# Side-chain chemistry of a nanobody against a Rhodothermales gamma-glutamylcyclotransferase family protein

A surface that mixes nonpolar and polar groups poses a chemical problem: a binder must cover the former without leaving the latter stripped of water and short of partners. The site considered here, on a gamma-glutamylcyclotransferase family protein from Rhodothermales, is such a surface, formed mostly by strands and loops.

Target sequence: MTNAPSHLMTYGSLMQATGMQQKLGVAPQLAFEAPCHVHGRLYDLGDFPGAVPVQEGAGDDEDATVQGELYRLRSTNVLTRIDQYEGYDPNRESASLFVRRPVIAKPMDIRAWIYWYNGSVDGVPVVESGQWPAGHQGAA

Starting nanobody (VHH) sequence: EVQLVESGGGQVETGGSLRLSCQASGSLSSLIEVAWFRQRPGKEREFVATIYIASGGLTYGSSVKGRFTISRDNAKSTVYLQMNSLKPEDTAVYYCYAFGKRGDSWGQGTQVTVSS

Here is the predicted structure of the unmutated complex.
């Protein structure tokens, strides 16, 4: 935790355009810095997306990216609220819906928190563009 | 990989305007996004503006919103940054960035200096 990221990468329901940051009361604690992307594969879970990490050099997933938004955290205390929303329990990670992990956000090479989906993606459609909502590019 | 060449930097007085250009080596249609970043003296590189190529969607950094405009000319494979109402705080090296299916690229940067 001494090297904990000071940033958060969002790629789904917590992006600016959804209004969820305001509904959760976290918007004042999230300072938008840039669009970003991370190495990962994005899945369409229906009402929300889920990203999973990909292994480097493991077959055809090497080029998969997830598009999103990079925020600086004005206080790390906001992560408690976001963890609750994402279903992340650090004391029970295997039971969590999403798990929070460090990642390098491109192109700025900034360490950020990301919430990786922790469930099965067997039979779940891939979002090939890496951008949620599926088929969306550039709309707020 | 796409190659990017910036131009249009220079010296201007506070309140002035400049237009930066970023010419890509291939068609813009092969890219997902083109963006401008800048590095102010003694600071980390920061986001300025992005255009998403397919949709034409735009995003701006909070410090430049309302003063800077990103646009493109597909025929010239060029993305522009129109900078109006310039302030001394806008003094920086401005970098073009592009991301597409074949990865990402950075330009070499162009210096913008705003004198008071």
């Amino acid at each position: 935790m001494t090297n904990a990221p000071s940033h958060l990468m969002t790629y789904g329901s917590l992006m600016q355009a959804t209004g969820m940051q305001q509904k959760l009361g976290v918007a004042p604690q999230l300072a938008f810095e840039a669009p970003c992307h991370v190495h990962g594969r994005l899945y369409d879970l229906g009402d929300f997306p889920g990203a999973v990490p990909v292994q480097e050099g493991a077959g055809d997933d090497e080029d998969a990216t997830v598009q999103g938004e990079l925020y600086r955290l004005r206080s790390t205390n906001v992560l408690t609220r976001i963890d609750q929303y994402e279903g992340y329990d650090p004391n029970r990670e295997s039971a969590s819906l999403f798990v929070r992990r460090p990642v390098i956000a491109k192109p700025m090479d900034i360490r950020a928190w990301i919430y990786w989906y922790n469930g099965s993606v067997d039979g779940v459609p891939v979002v090939e563009s890496g951008q949620w909502p599926a088929g969306h590019q550039g709309a707020a | 990989e796409v190659q990017l060449v910036e131009s249009g930097g220079g010296q201007v007085e506070t309140g002035g305007s400049l237009r930066l250009s970023c010419q890509a080596s291939g068609s813009l249609s092969s890219l997902i996004e083109v963006a401008w970043f800048r590095q102010r003296p003694g600071k980390e590189r920061e986001f300025v503006a992005t255009i998403y190529i397919a949709s034409g969607g735009l995003t701006y950094g909070s410090s430049v919103k309302g003063r800077f405009t990103i646009s493109r000319d597909n025929a010239k494979s060029t993305v522009y940054l129109q900078m109006n109402s310039l302030k001394p705080e806008d003094t920086a090296v401005y970098y073009c960035y592009a991301f597409g299916k074949r990865g990402d690229s950075w330009g070499q940067g162009t210096q913008v200096t705003v004198s008071s």

All structures and outcomes are computational, with each ranking drawn from a modelled interface rather than an experiment. Numbering is sequential along each chain and follows no antibody scheme.

In the starting design, binder framework residue Phe47 lies against target Phe32 through Pro35, a stretch also touched by CDR2. Binder Phe37, Arg45, Tyr97 and Trp106 together cover target Pro107 and Met108. This design is the first lead, and each variant is made from and compared with the current lead.

## 1. Thr50Lys and Leu58Val

The CDR2 mutations Thr50Lys and Leu58Val together weaken predicted binding. In the lead, binder Thr50 rests on target Pro35, while binder Leu58 has no persistent contact. The variant cannot be placed reliably on the target. A long, charged lysine may fit poorly against proline, but neither mutation is tested alone.

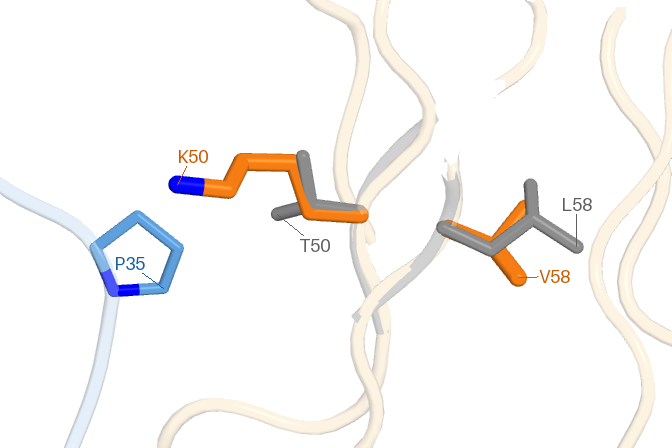
Thr50Lys and Leu58Val near target Pro35, overlaid on the earlier pose, with old side chains gray, new ones orange and target residues blue. Here and below, any dashes link polar atoms that lie close in one sampled model; only those that persist from model to model count as bonds in the text.

## 2. Tyr97Arg

Tyr97Arg, in CDR3, ranks worse. The tyrosine sits against target Pro107, and with arginine the model finds no dependable binding geometry. Aromatic faces pair well with proline rings, so a strongly hydrated, charged group is plausibly a poor substitute.

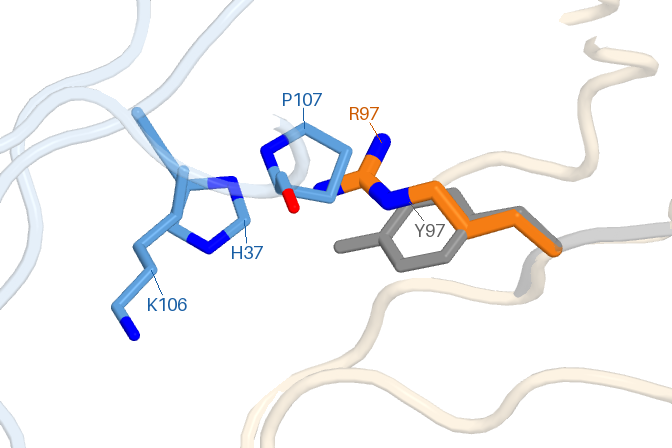
Tyr97Arg overlaid on the earlier pose, with target His37, Lys106 and Pro107.

## 3. Tyr52Phe and Ala54Phe

With Tyr52Phe and Ala54Phe in CDR2, predicted affinity is lower. Binder Tyr52 only grazes target Pro35 and Gln131, and binder Ala54 has no regular partner. The variant's placement is uncertain, so the contacts cannot tell whether the missing hydroxyl or the added bulk matters.

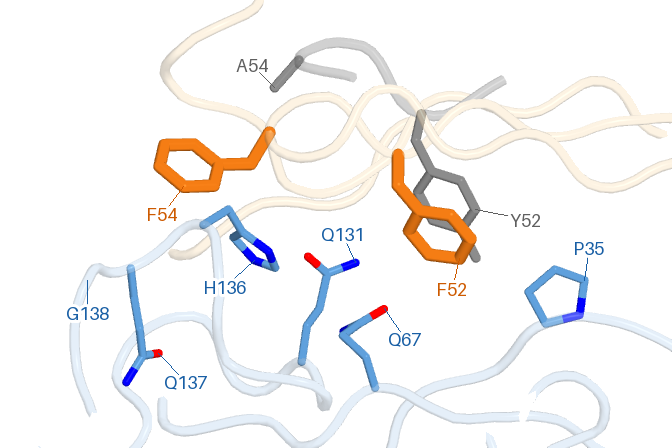
Tyr52Phe and Ala54Phe with target Pro35, Gln67, Gln131 and His136 through Gly138.

## 4. Gly57Asp and Phe99Gln

Combining Gly57Asp in CDR2 with Phe99Gln in CDR3 makes predicted binding far stronger, and both mutations are carried forward. Binder Phe99 contacts target His37 and Thr65, whereas glutamine keeps only the histidine contact. Binder position 57 has no lasting contact before or after. Elsewhere, binder Asp104 gains a hydrogen bond to target His37, and binder Thr59 reaches target Pro35.

An amide may suit these polar strand residues better than a phenyl ring and leave room for the binder's Asp104, although the gain cannot be assigned to either mutation.

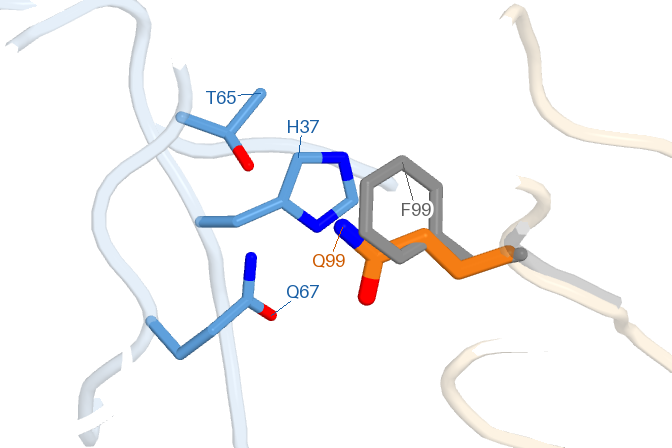
Phe99Gln with target His37, Thr65 and Gln67.

## 5. Tyr52Arg

Tyr52Arg ranks better and becomes the current lead. Where tyrosine merely brushes target Pro35, Gln67 and Gln131, arginine hydrogen-bonds to both glutamines and lies against Gln131. Its reach and multiple donor groups probably suit these partners, which can accept hydrogen bonds without carrying a charge.

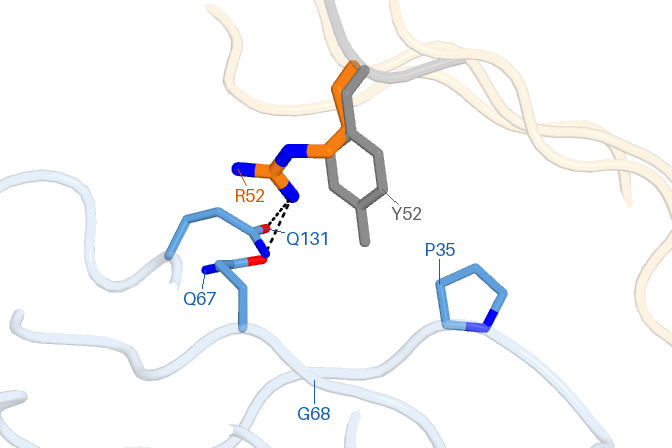
Tyr52Arg with target Pro35, Gln67, Gly68 and Gln131.

## 6. Arg102Lys

Arg102Lys, in CDR3, leaves predicted affinity essentially unchanged and is not retained. The arginine forms a salt bridge with target Asp63, while lysine makes no consistent contact. This ion pair apparently contributes little, as is common when water competes for both charges.

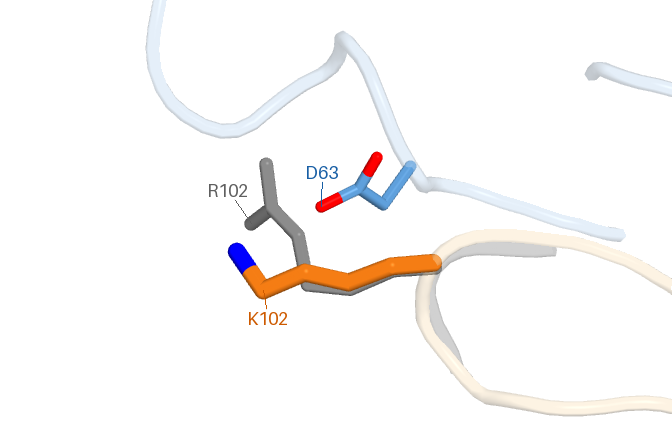
Arg102Lys with target Asp63.

## 7. Tyr97Asn

With Tyr97Asn, predicted binding is far weaker. The lead's tyrosine covers target Pro107, and the variant has no reliable pose. A short, polar amide probably cannot supply the nonpolar surface that the proline favors.

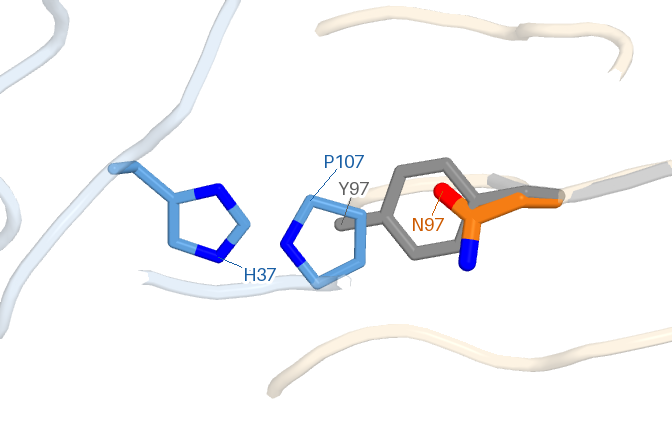
Tyr97Asn overlaid on the earlier pose, with target His37 and Pro107.

## 8. Ile32Phe and Tyr97His

The variant carrying Ile32Phe in CDR1 and Tyr97His ranks far worse. Binder position 32 loses its marginal contact with target Gln67, and binder Arg52 loses its hydrogen bond to that residue. Binder His97 still meets target Pro107, so keeping this contact is not sufficient. The more polar ring, the bulkier CDR1 residue or both could be responsible.

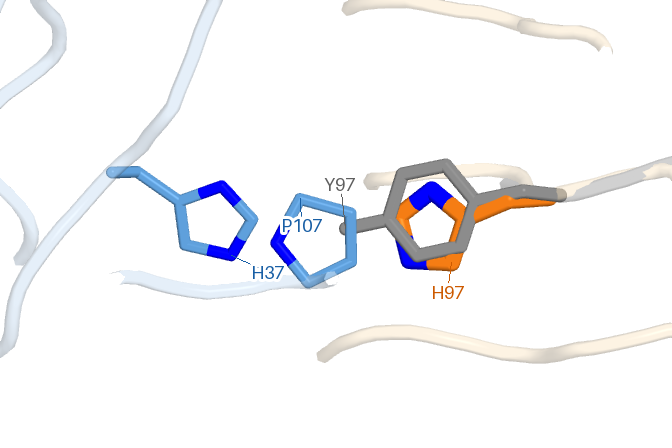
Tyr97His with target His37 and Pro107.

## 9. Arg52Trp and Lys101Arg

Arg52Trp paired with Lys101Arg in CDR3 gives much lower predicted affinity. Tryptophan settles on target Pro35, giving up the hydrogen bonds to target Gln67 and Gln131, and binder position 101 loses a faint contact with target Asp63. A new hydrogen bond from binder Asp57 to target His136 does not compensate. The lost glutamine bonds are a likely cause, though the second mutation may contribute.

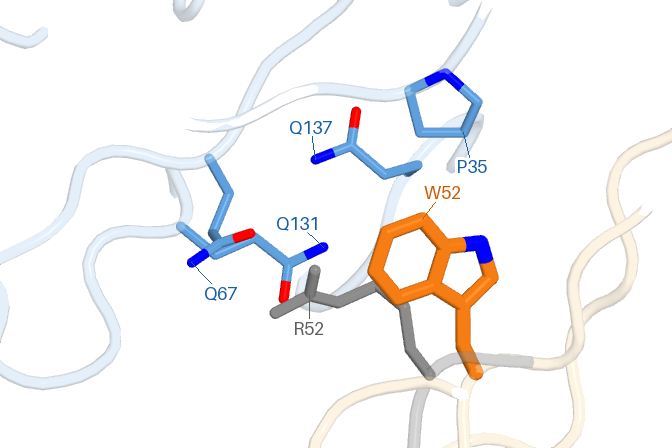
Arg52Trp with target Pro35, Gln67, Gln131 and Gln137.

## 10. Tyr97Phe

Tyr97Phe ranks about level with the current lead, which keeps its tyrosine. Phenylalanine preserves the contact with target Pro107 and also meets target His37. The hydroxyl thus appears dispensable, suggesting that nonpolar surface is what matters here.

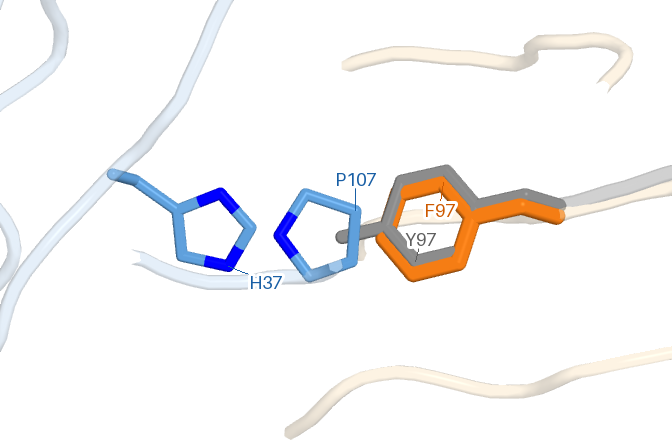
Tyr97Phe with target His37 and Pro107.

## 11. Glu33Thr and Tyr97Glu

Glu33Thr in CDR1 and Tyr97Glu together weaken predicted binding greatly. In the lead, binder Glu33 skims target Pro35 and binder Tyr97 covers target Pro107, but no convincing arrangement emerges for the variant. Burying a carboxylate against proline should be costly, although that effect is not separated from the CDR1 change.

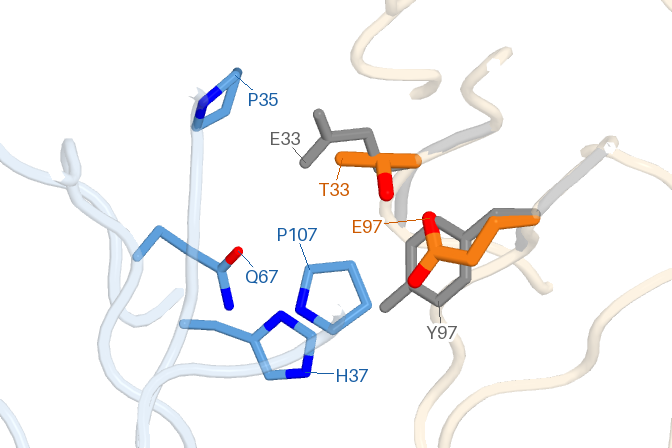
Tyr97Glu and Glu33Thr overlaid on the earlier pose, with target Pro35, His37, Gln67 and Pro107.

## 12. Tyr97Arg and Arg102Asn

With Tyr97Arg and Arg102Asn, the design ranks far worse, and it docks differently. Binder position 97 leaves target Pro107 without finding a stable partner. Binder position 102 trades its salt bridge to target Asp63 for glancing contacts with target Met20 and Tyr85. Since variant 6 loses that bridge harmlessly, Tyr97Arg is the likelier cause.

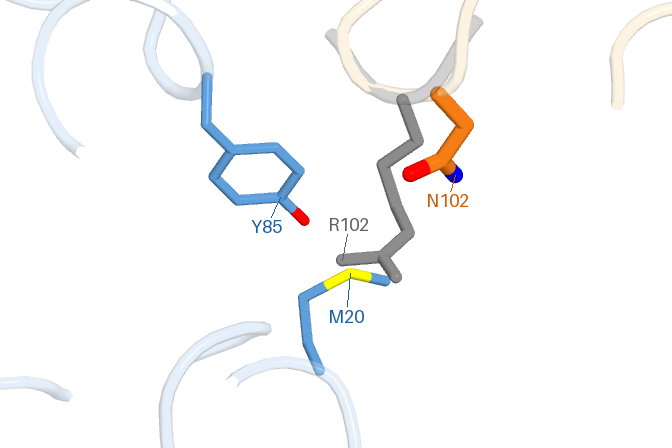
Arg102Asn with target Met20 and Tyr85, the old binder overlaid on the new pose.

## 13. Tyr97Arg

Tyr97Arg alone, now in the current lead, lowers predicted affinity sharply. As in variant 2, replacing the ring on target Pro107 leaves the binder without a well-defined placement. The mutations acquired since then evidently do not make arginine acceptable here.

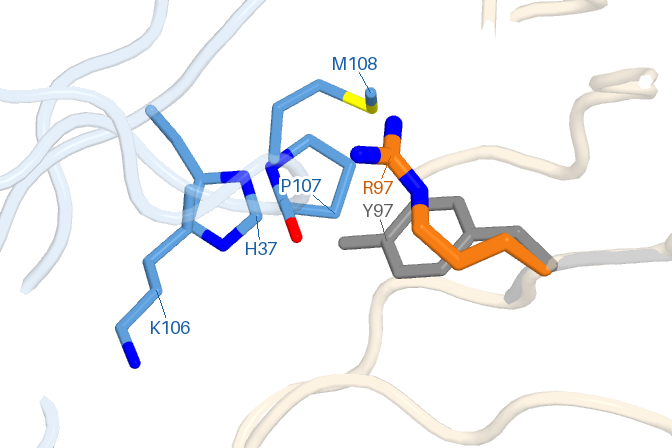
Tyr97Arg overlaid on the earlier pose, with target His37, Lys106, Pro107 and Met108.

## 14. Arg52Leu

Arg52Leu makes predicted binding much weaker. The hydrogen bonds to target Gln67 and Gln131 disappear, leaving only a light touch on the latter. Leucine is shorter and has no side-chain donors, which supports the inference that this position needs both reach and polarity.

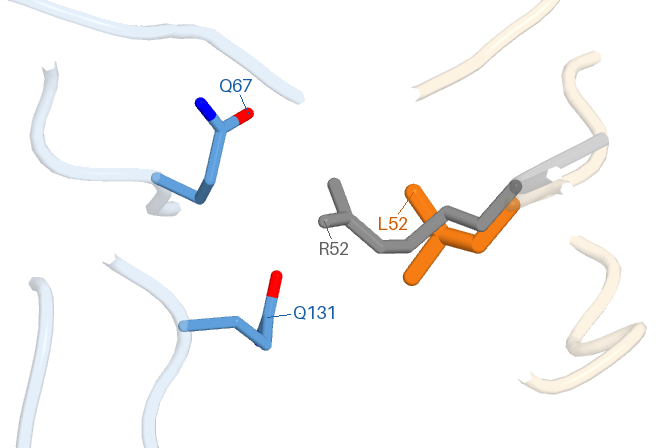
Arg52Leu with target Gln67 and Gln131.

## 15. Ile32Lys and Tyr97Val

Ile32Lys together with Tyr97Val gives higher predicted affinity, and both enter the lead. Binder Lys32 hydrogen-bonds to target Thr65, replacing isoleucine's slight contact with target Gln67, while valine stays against target Pro107. Binder Phe37 and Asp104 gain contacts with target Ala34 and Pro107, respectively. Binder Arg52 loses its hydrogen bond to target Gln67, and binder Thr59 leaves target Phe32.

Valine's tolerance suggests that a nonpolar side chain can serve without being aromatic, at least alongside the new lysine. Which mutation supplies the gain is unresolved.

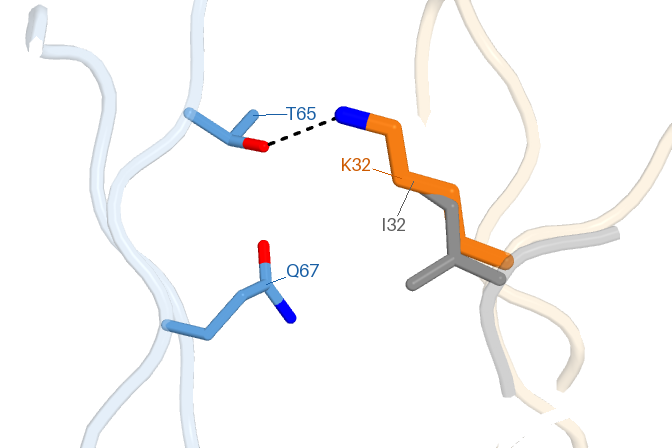
Ile32Lys with target Thr65 and Gln67.

## 16. Arg52Tyr

The reversion Arg52Tyr ranks far worse. In the current lead, arginine contacts target Gln67 and Gln131 and hydrogen-bonds to the latter, whereas the tyrosine variant cannot be positioned with confidence. A hydroxyl on a rigid ring seems unable to replace the flexible arginine, in agreement with variant 5.

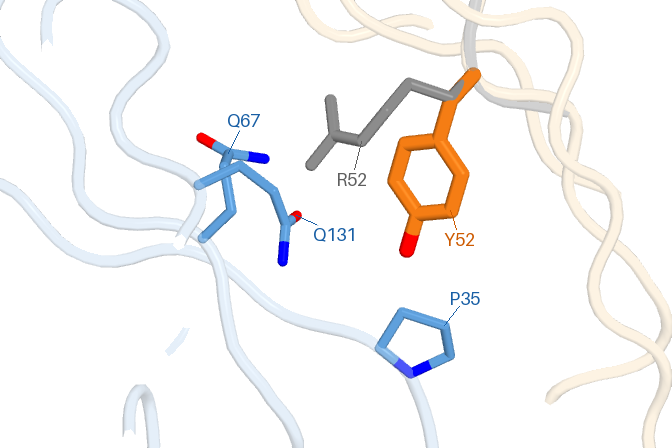
Arg52Tyr overlaid on the earlier pose, with target Pro35, Gln67 and Gln131.

## 17. Asp104Ala

After Asp104Ala in CDR3, predicted binding is far weaker. The aspartate hydrogen-bonds to target His37 and rests against target Pro107, and the alanine variant yields no trustworthy pose. A methyl group cannot form that bond, which may help anchor CDR3.

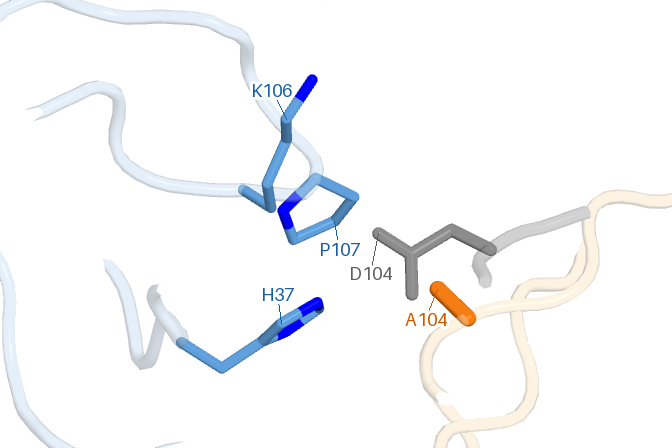
Asp104Ala with target His37, Lys106 and Pro107.

## The best design and what the target favors

Variant 15 is the best overall, ranking far better than the start with a confidently predicted interface. It carries Ile32Lys, Tyr52Arg, Gly57Asp, Tyr97Val and Phe99Gln.

Final sequence: EVQLVESGGGQVETGGSLRLSCQASGSLSSLKEVAWFRQRPGKEREFVATIRIASGDLTYGSSVKGRFTISRDNAKSTVYLQMNSLKPEDTAVYYCVAQGKRGDSWGQGTQVTVSS

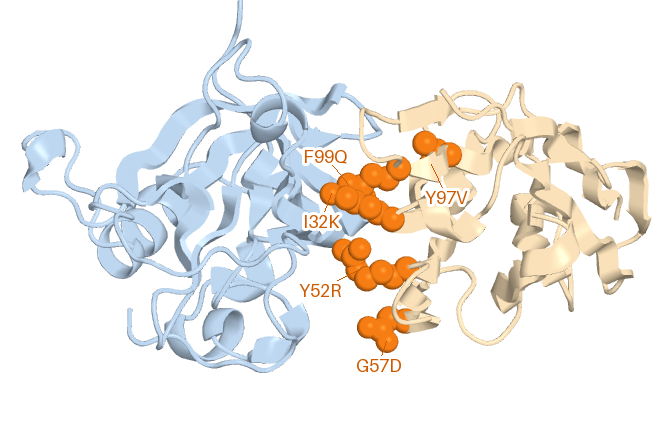
The whole final complex, with the target pale blue, the binder pale orange and side chains that differ from the start as orange spheres.

The predictions favor nonpolar cover for the target's prolines. Binder Phe47 lies over target Phe32, Ala34 and Pro35, while binder Phe37, Arg45 and Trp106 together cover target Pro107 and Met108, although these framework positions are untested. At binder position 97, tyrosine and phenylalanine both serve, as does valine when paired with Lys32.

The target's polar residues favor hydrogen-bonding partners. The clearest cases are binder Arg52, facing target Gln67 and Gln131, and binder Asp104, facing target His37. In the final model, binder Gln99 also bonds to target His37 and Gln67, and binder Lys32 to target Thr65, but each is supported only by a double mutation. The salt bridge to target Asp63 appears optional.

The predictions argue against aromatic or aliphatic replacements for binder Arg52, against trimming binder Asp104 to alanine, and against charged or strongly polar side chains at binder position 97.